The starting design is a 117-residue nanobody modelled against a PQQ-binding-like beta-propeller repeat protein from the Bacteroidota/Chlorobiota group.

Target sequence: MQVFKNNELERSALVAASGGATGVHKNSVIIDGEKLLICCCNTIFCLNLPNLDLAWKTKADSATCFEIFEYRDSYIVHGELEITRINKSGELLWQKSGADIFTTPEGTDTFEITDKYILATDWENREYKFDFDGNLIE

Starting nanobody: QVQLQESGGGLVQAGGSLRLSCAASGSIFIKDLGGWYRQAPGKQRELVAVIFGDSPIKADSVKGRFTISRDNAKNTVYLQMDSLRPEDTAVYYCNAVKFLEELEQYWGQGTQVTVSS

Backbone model:
Amino acid sequence: MQVFKNNELERSALVAASGGATGVHKNSVIIDGEKLLICCCNTIFCLNLPNLDLAWKTKADSATCFEIFEYRDSYIVHGELEITRINKSGELLWQKSGADIFTTPEGTDTFEITDKYILATDWENREYKFDFDGNLIE
Amino acid sequence: QVQLQESGGGLVQAGGSLRLSCAASGSIFIKDLGGWYRQAPGKQRELVAVIFGDSPIKADSVKGRFTISRDNAKNTVYLQMDSLRPEDTAVYYCNAVKFLEELEQYWGQGTQVTVSS
């Protein structure tokens, strides 16, 4: 039996298993009609159902995409470094950074989409309120 | 050769339960995306449930009745099917997707589930 190189196998398994470096996120996969959208590493994958053919993929963060949400005729991505809005064809509409990464040591309740704005919390517990055009409003 | 092996299908009366298992052999890892799909006679294949990391998603038609889970140590994905209905009669297929530079996906051969009234 061939023994895998520990470091290479461990790194490959970690990358392949990683839905994000901070662990479990509730919305790392969603269904939108005949599409399955998946946050994997720094990329959003959109697969056609039921055959799982790739429709598109989009790099939506420089580090990690944590969650994806459907919003109107678009998607909003909660990333480690960026908040990103993409259209249903995977094209970037806008992308915005904060002063730090968009998670906390607890990793919970750091991102919410309301009817009027996007709420985000960074590592230093700074709160951001973005409108849906990506403008900081608080 | 790397294969996905479904097991646990069979004949069951309405209201009953079955547990499907999908075990990977060889070097396939069902670590990223695993799932169950079904195809009834005369219909197109449809999604039943998928699991990505610890995040399960189920089709609306099976919410509350089916539970997808996995055991990484056994490299196995499960579908617990409760409160079975005749409409659940189908061939059930397991799928695994690896997210590398290119997507690689693997399908099982299918297991028959028949729910009698």

Numbering is sequential along each chain, and target residues are always labelled as such. The nanobody's CDR2 lies along target residues 25–31 and 38–40, while CDR1 touches target I38. CDR3 reaches from target I38 and F45 to the loop around target L52, which framework residues Y37 and W107 also contact.

All structures and binding outcomes here are computer predictions, not measurements. Each mutant is built on and compared with the reference, the best design so far.

## Mutant 1

Q: K31 in CDR1 has no steady contact. In CDR3, F99 packs against target I38, C40 and F45, and L103 against target F45 and L54. Does predicted binding survive K31S, F99L and L103V intact?

A: Yes, intact. The pose shifts, but both smaller CDR3 side chains keep their partners, and S31 stays uninvolved. Framework contacts are lost while others form around target P50 and L52, perhaps balancing out. The reference stays.

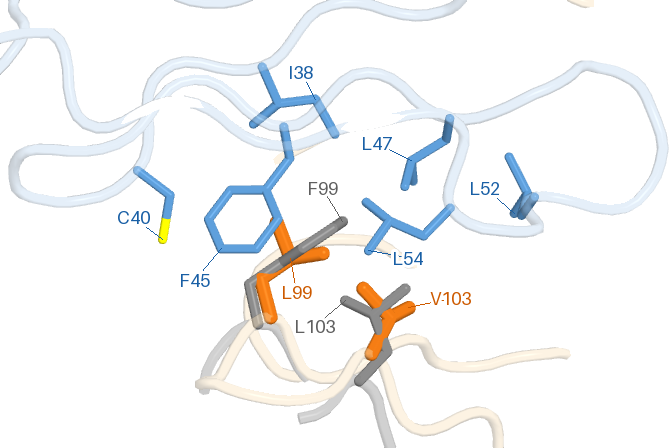
F99L and L103V near target I38, F45 and L54, with the old binder overlaid on the new pose (old side chains gray, new orange, target residues blue). Each close-up shows one of several predicted models, with close polar atoms joined by dashes; the discussion ignores those that don't recur across predictions.

## Mutant 2

Q: F52 in CDR2 rests on target S28, V29, I38, C39 and C40. Does binding get worse or better with F52W?

A: Better, most likely. Tryptophan covers much the same patch and adds a hydrogen bond to the target C39 backbone. Its ring NH, which phenylalanine lacks, plausibly explains the gain. F52W enters the reference.

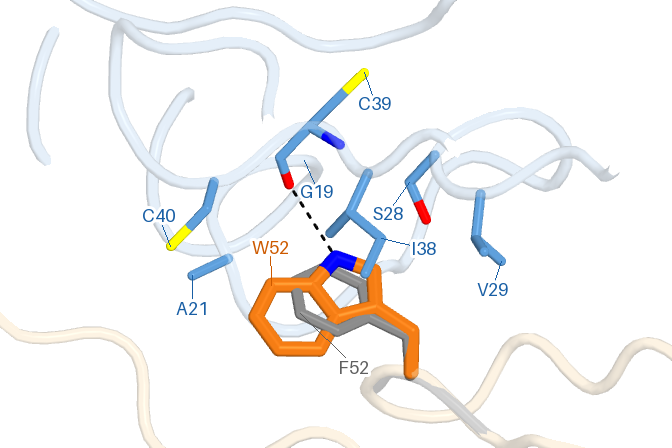
F52W beside target V29, I38, C39 and C40.

## Mutant 3

Q: L103 touches target F45 and L54. Is the L103V mutant a stronger binder?

A: No, it is predicted to bind about as well. Valine reaches both partners, and F99 picks up target L47, so leucine's extra length seems dispensable. The reference keeps L103.

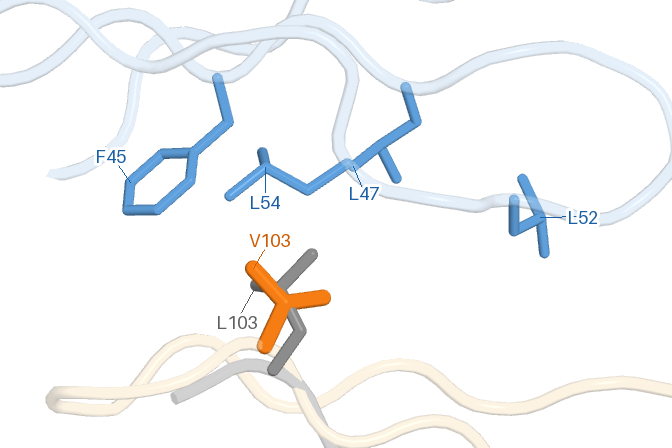
L103V beside target F45 and L54.

## Mutant 4

Q: L33 in CDR1 leans on target I38. How does predicted affinity change with L33V?

A: It falls sharply, and no reliable pose emerges. Valine is also hydrophobic, but shorter and branched nearer the backbone, so leucine's particular shape may matter here. L33 stays.

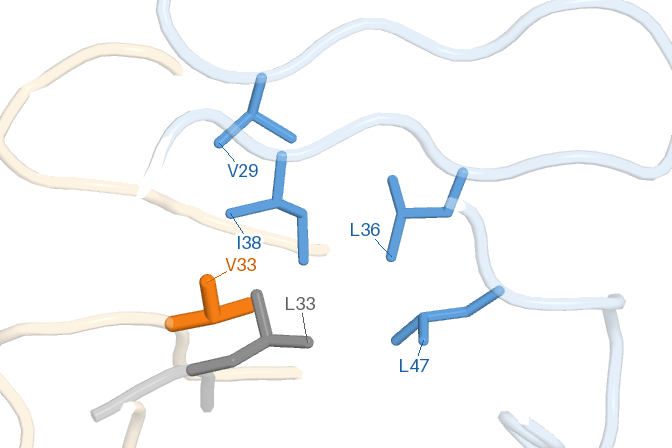
L33V near target L36 and I38.

## Mutant 5

Q: In CDR2, G53 has no steady contact and I57 lies against target V29, I30 and I31. F99 covers target I38, C40 and F45. Is the G53V, I57W, F99V mutant a poorer binder than the reference?

A: Yes, it is predicted to be poorer. The nanobody docks differently: W57 meets target I31 and G33, V53 finds no partner, and V99 makes a backbone hydrogen bond to target S18. Leaving the original hydrophobic patches may be the cost, but no single replacement can be blamed. None is kept.

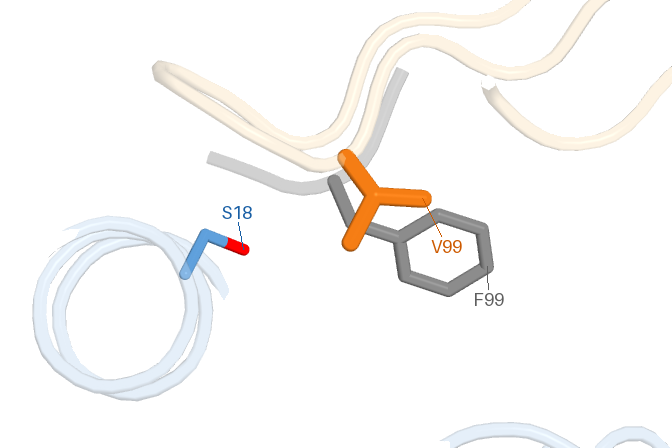
F99V near target S18, with the old binder overlaid on the new pose.

## Mutant 6

Q: L33 contacts target I38, and I57 spans target V29 to I31. With L33Y and I57F, would the nanobody lose grip?

A: Yes, its predicted grip loosens greatly. In a shifted pose, Y33 touches target L36 and I38, F57 retains only target I31, and the nanobody's V50 loses target L36. Either ring may be too bulky for its site. Both are dropped.

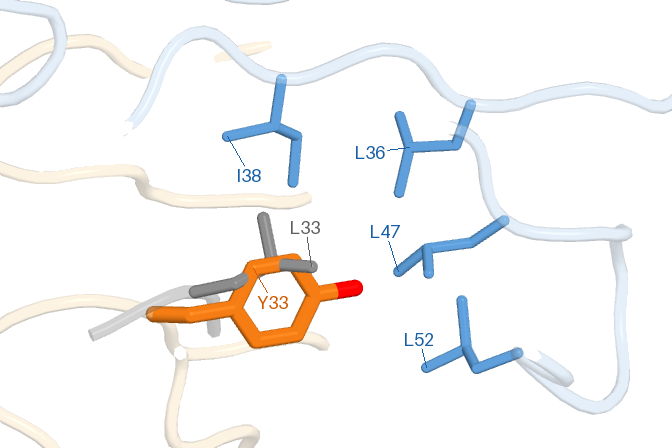
L33Y near target L36 and I38.

## Mutant 7

Q: F99 sits on target I38, C40 and F45, and L103 on target F45 and L54. Does predicted binding survive F99Y and L103I?

A: Yes, about unchanged. The pose shifts, Y99 loses steady contact, and I103 keeps only target L54. Neighbouring L100 takes over the patch that F99 covered, which probably compensates. The reference stands.

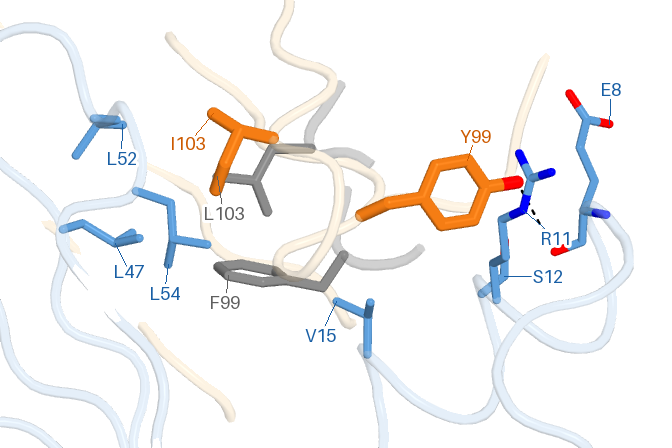
F99Y and L103I with target L47, L52 and L54, the old binder overlaid on the new pose.

## Mutant 8

Q: S55 in CDR2 hydrogen-bonds to target S28 and the target H25 backbone, while L103 meets target F45 and L54. Is binding worse or better with S55W and L103V?

A: Better, most likely. W55 lies against target V24, H25 and K26 and hydrogen-bonds to the backbone of target G23 and H25. V103 keeps leucine's partners. Since L103V alone was neutral, the ring's broader cover of this loop probably supplies the gain. Both are carried forward.

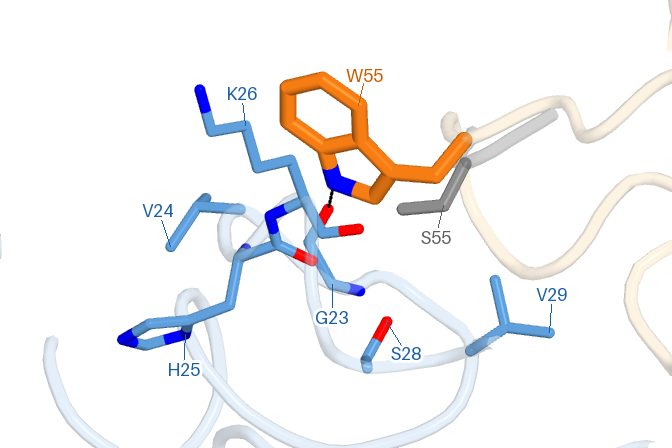
S55W beside target G23, V24, H25 and K26.

## Mutant 9

Q: G53 only grazes target A21, T22 and G23. Is the G53R mutant a stronger binder?

A: No, it is predicted to be weaker. Arginine adds a hydrogen bond to target T22, so the contacts do not explain the loss. The CDR2 turn may need glycine's flexibility. G53 stays.

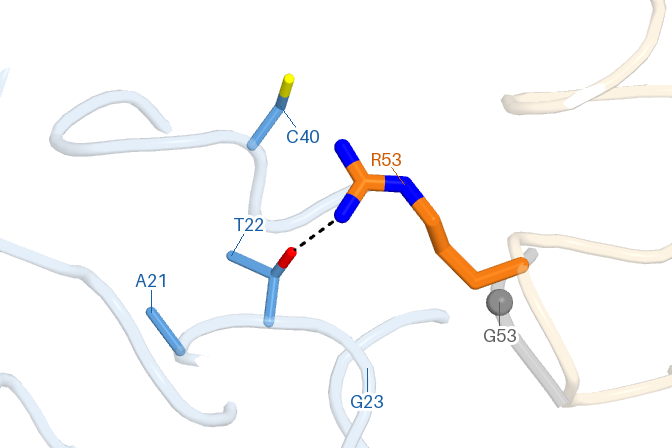
G53R near target A21, T22 and G23.

## Mutant 10

Q: W52 covers target G20, S28, V29, I38 and C40 and bonds to the target C39 backbone. I57 contacts target V29 to I31. What do W52V and I57F do to predicted affinity?

A: It falls steeply, leaving no dependable pose. Valine can supply neither tryptophan's surface nor its side-chain hydrogen bond, although I57F, also present in mutant 6, may contribute. Neither is kept.

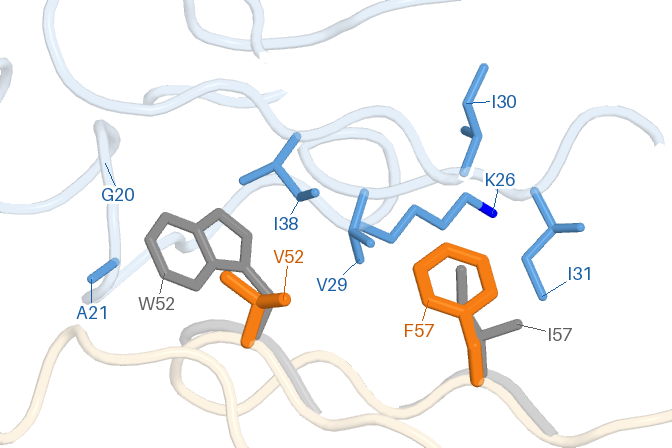
W52V and I57F overlaid on the earlier design's pose, near target V29, I31 and I38.

## Mutant 11

Q: V103 touches target F45 and L54. Is the V103I mutant a poorer binder than the reference?

A: No, it is predicted to be equivalent. Isoleucine holds the same partners, suggesting that this site accepts several branched hydrophobic side chains. V103 remains.

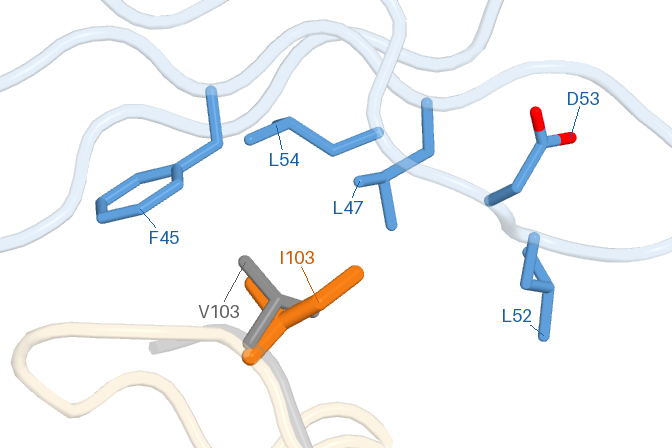
V103I beside target F45 and L54.

## Mutant 12

Q: F99 nestles against target I38, C40, F45 and L47. Would the F99W mutant lose grip?

A: Yes, its predicted grip is far looser. The pose changes, placing W99 against target L14, V15 and L52. The double ring is probably too large for the original site. F99 stays.

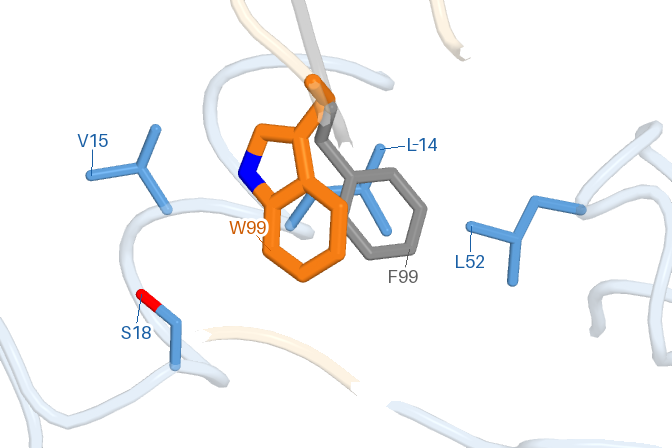
F99W near target L14, V15 and L52, with the old binder overlaid on the new pose.

## Mutant 13

Q: In CDR3, V97 brushes target L47 and L52, and Q105 hydrogen-bonds to the backbone of target N51 and L52. Does predicted binding survive V97F and Q105E?

A: No, it weakens greatly, with no trustworthy pose. Glutamate lacks glutamine's hydrogen-bond donor, and phenylalanine may crowd the interface, but their effects cannot be separated. Both are discarded.

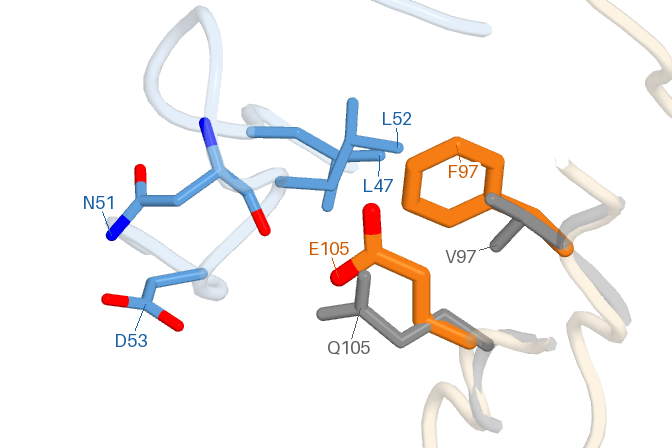
Q105E and V97F overlaid on the earlier design's pose, near target L47, N51 and L52.

## Mutant 14

Q: Q105 bonds to the backbone of target N51 and L52. Does binding get worse or better with Q105F alone?

A: Much worse, most likely. The ring touches target L52, but both hydrogen bonds disappear. Packing apparently cannot replace an amide's bonds to this loop. Q105 stays.

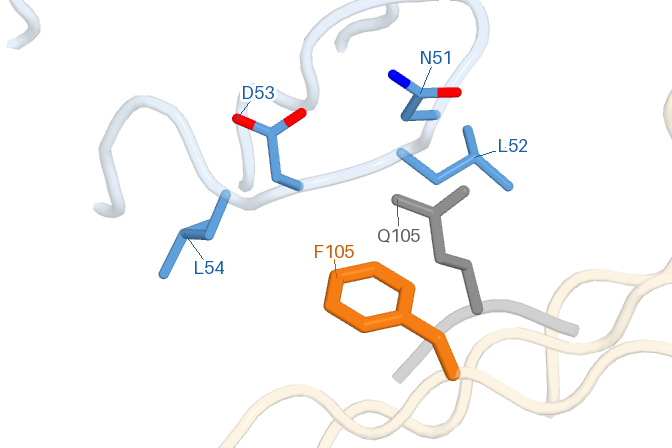
Q105F beside target N51 and L52.

## Mutant 15

Q: W52 sits on the patch around target V29 and I38, bonded to the target C39 backbone. D54 in CDR2 skims target T22 and G23, and V97 skims target L47 and L52. Is the W52F, D54S, V97W mutant a stronger binder?

A: No, it is predicted to be far weaker and has no reliable pose. F52 did dock in the starting design, so that reversal seems insufficient as an explanation. Crowding at 97 is plausible, though D54S is untested alone. The reference is unchanged.

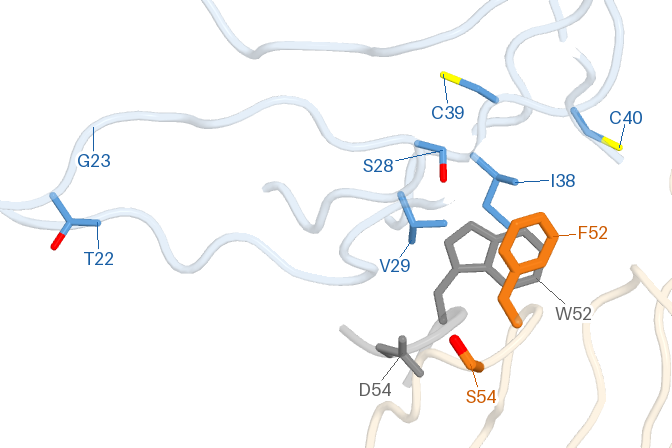
W52F and D54S near target T22, G23, V29 and C39.

## Mutant 16

Q: L33 rests on target I38, while L100 in CDR3 makes slight contact with target F45. How does predicted affinity respond to L33D and L100I?

A: It drops heavily, and no convincing pose is found. A charge beside the hydrophobic target I38 is the likelier cause, given the sensitivity of position 33, but L100I is not tested separately. Neither is retained.

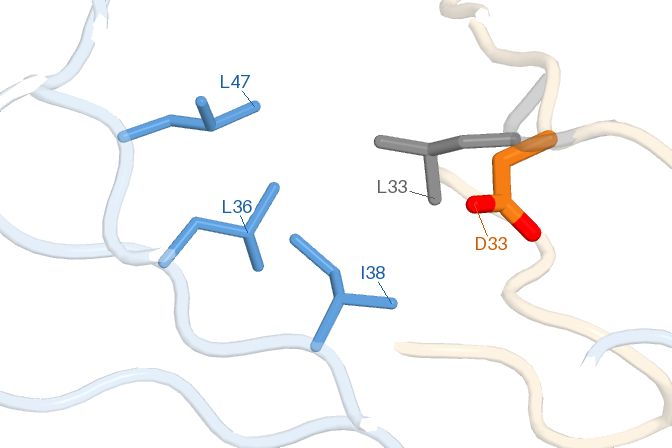
L33D overlaid on the earlier design's pose, near target L36, I38 and L47.

## Mutant 17

Q: W55 covers target V24 to K26 and bonds to the backbone of target G23 and H25. I57 lies along target V29 to I31. Is the W55F, I57L mutant a poorer binder than the reference?

A: No, the prediction is about equal. Both new residues preserve the packing, although F55 loses the hydrogen bonds. Aromatic cover may therefore matter more than those bonds. The reference holds.

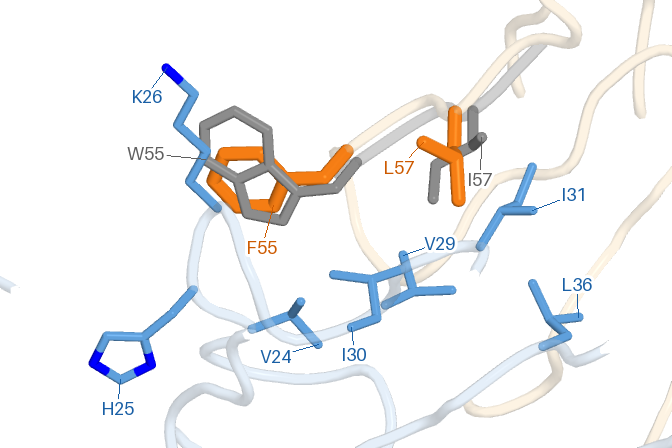
W55F and I57L beside target V24 to K26 and V29 to I31.

## Mutant 18

Q: W55 packs and hydrogen-bonds at the loop around target H25, I57 touches target V29 to I31, and L100 grazes target F45. With W55F, I57R and L100H, would the nanobody lose grip?

A: No, its predicted grip tightens. F55 keeps the loop packing, and H100 remains peripheral. R57 still lies against target V29 and I31, while hydrogen-bonding to target N27 and the backbone of target K26 and V29. Arginine's long stem and polar tip plausibly suit this mixed surface, though no mutant isolates it. All three are carried forward.

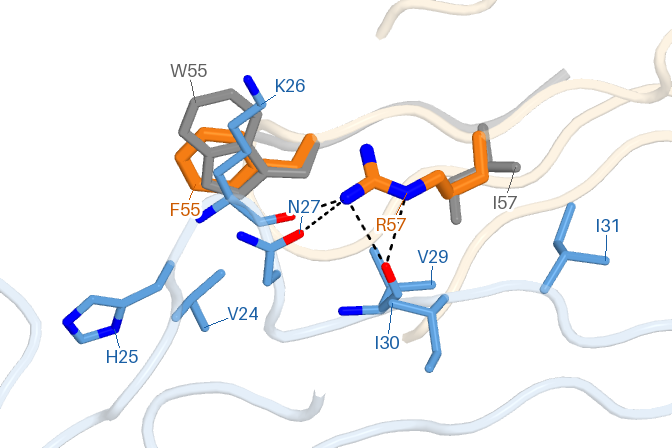
W55F and I57R beside target H25, K26, N27, V29 and I31.

## What the target asks of a binder

Mutant 18 is the best design overall, with a confidently modelled interface and far better predicted binding than the start. It carries F52W, S55F, I57R, L100H and L103V.

Final nanobody: QVQLQESGGGLVQAGGSLRLSCAASGSIFIKDLGGWYRQAPGKQRELVAVIWGDFPRKADSVKGRFTISRDNAKNTVYLQMDSLRPEDTAVYYCNAVKFHEEVEQYWGQGTQVTVSS

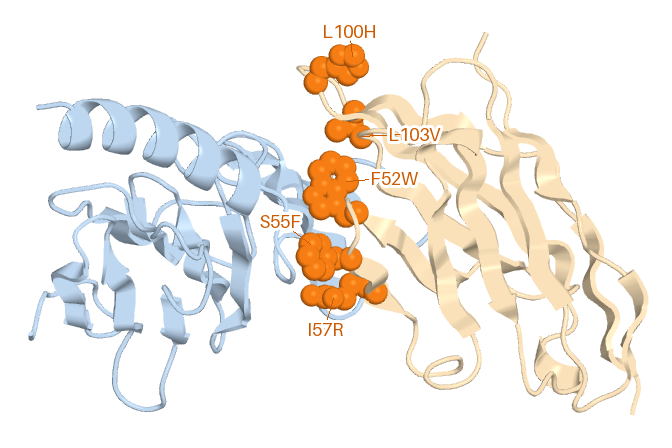
The final complex, with the target pale blue, the binder pale orange and side chains that differ from the start as orange spheres.

In CDR2, the predictions favor tryptophan at 52, covering target V29 and I38 while bonding to the target C39 backbone, and an aromatic ring at 55 over target V24 to K26. At 57, isoleucine or leucine fits, and arginine appears to add useful hydrogen bonds.

Elsewhere they favor L33 against target I38, F99 on the patch around target F45, and Q105 bonded to the backbone of target N51 and L52. Valine, leucine or isoleucine serves at 103. Framework Y37, L47 and W107 supply further packing.

The predictions argue against replacing L33, G53 or Q105, and against tryptophan at 99. Aromatic rings at 57 or 97 also look unfavorable, although they were tried only alongside other replacements.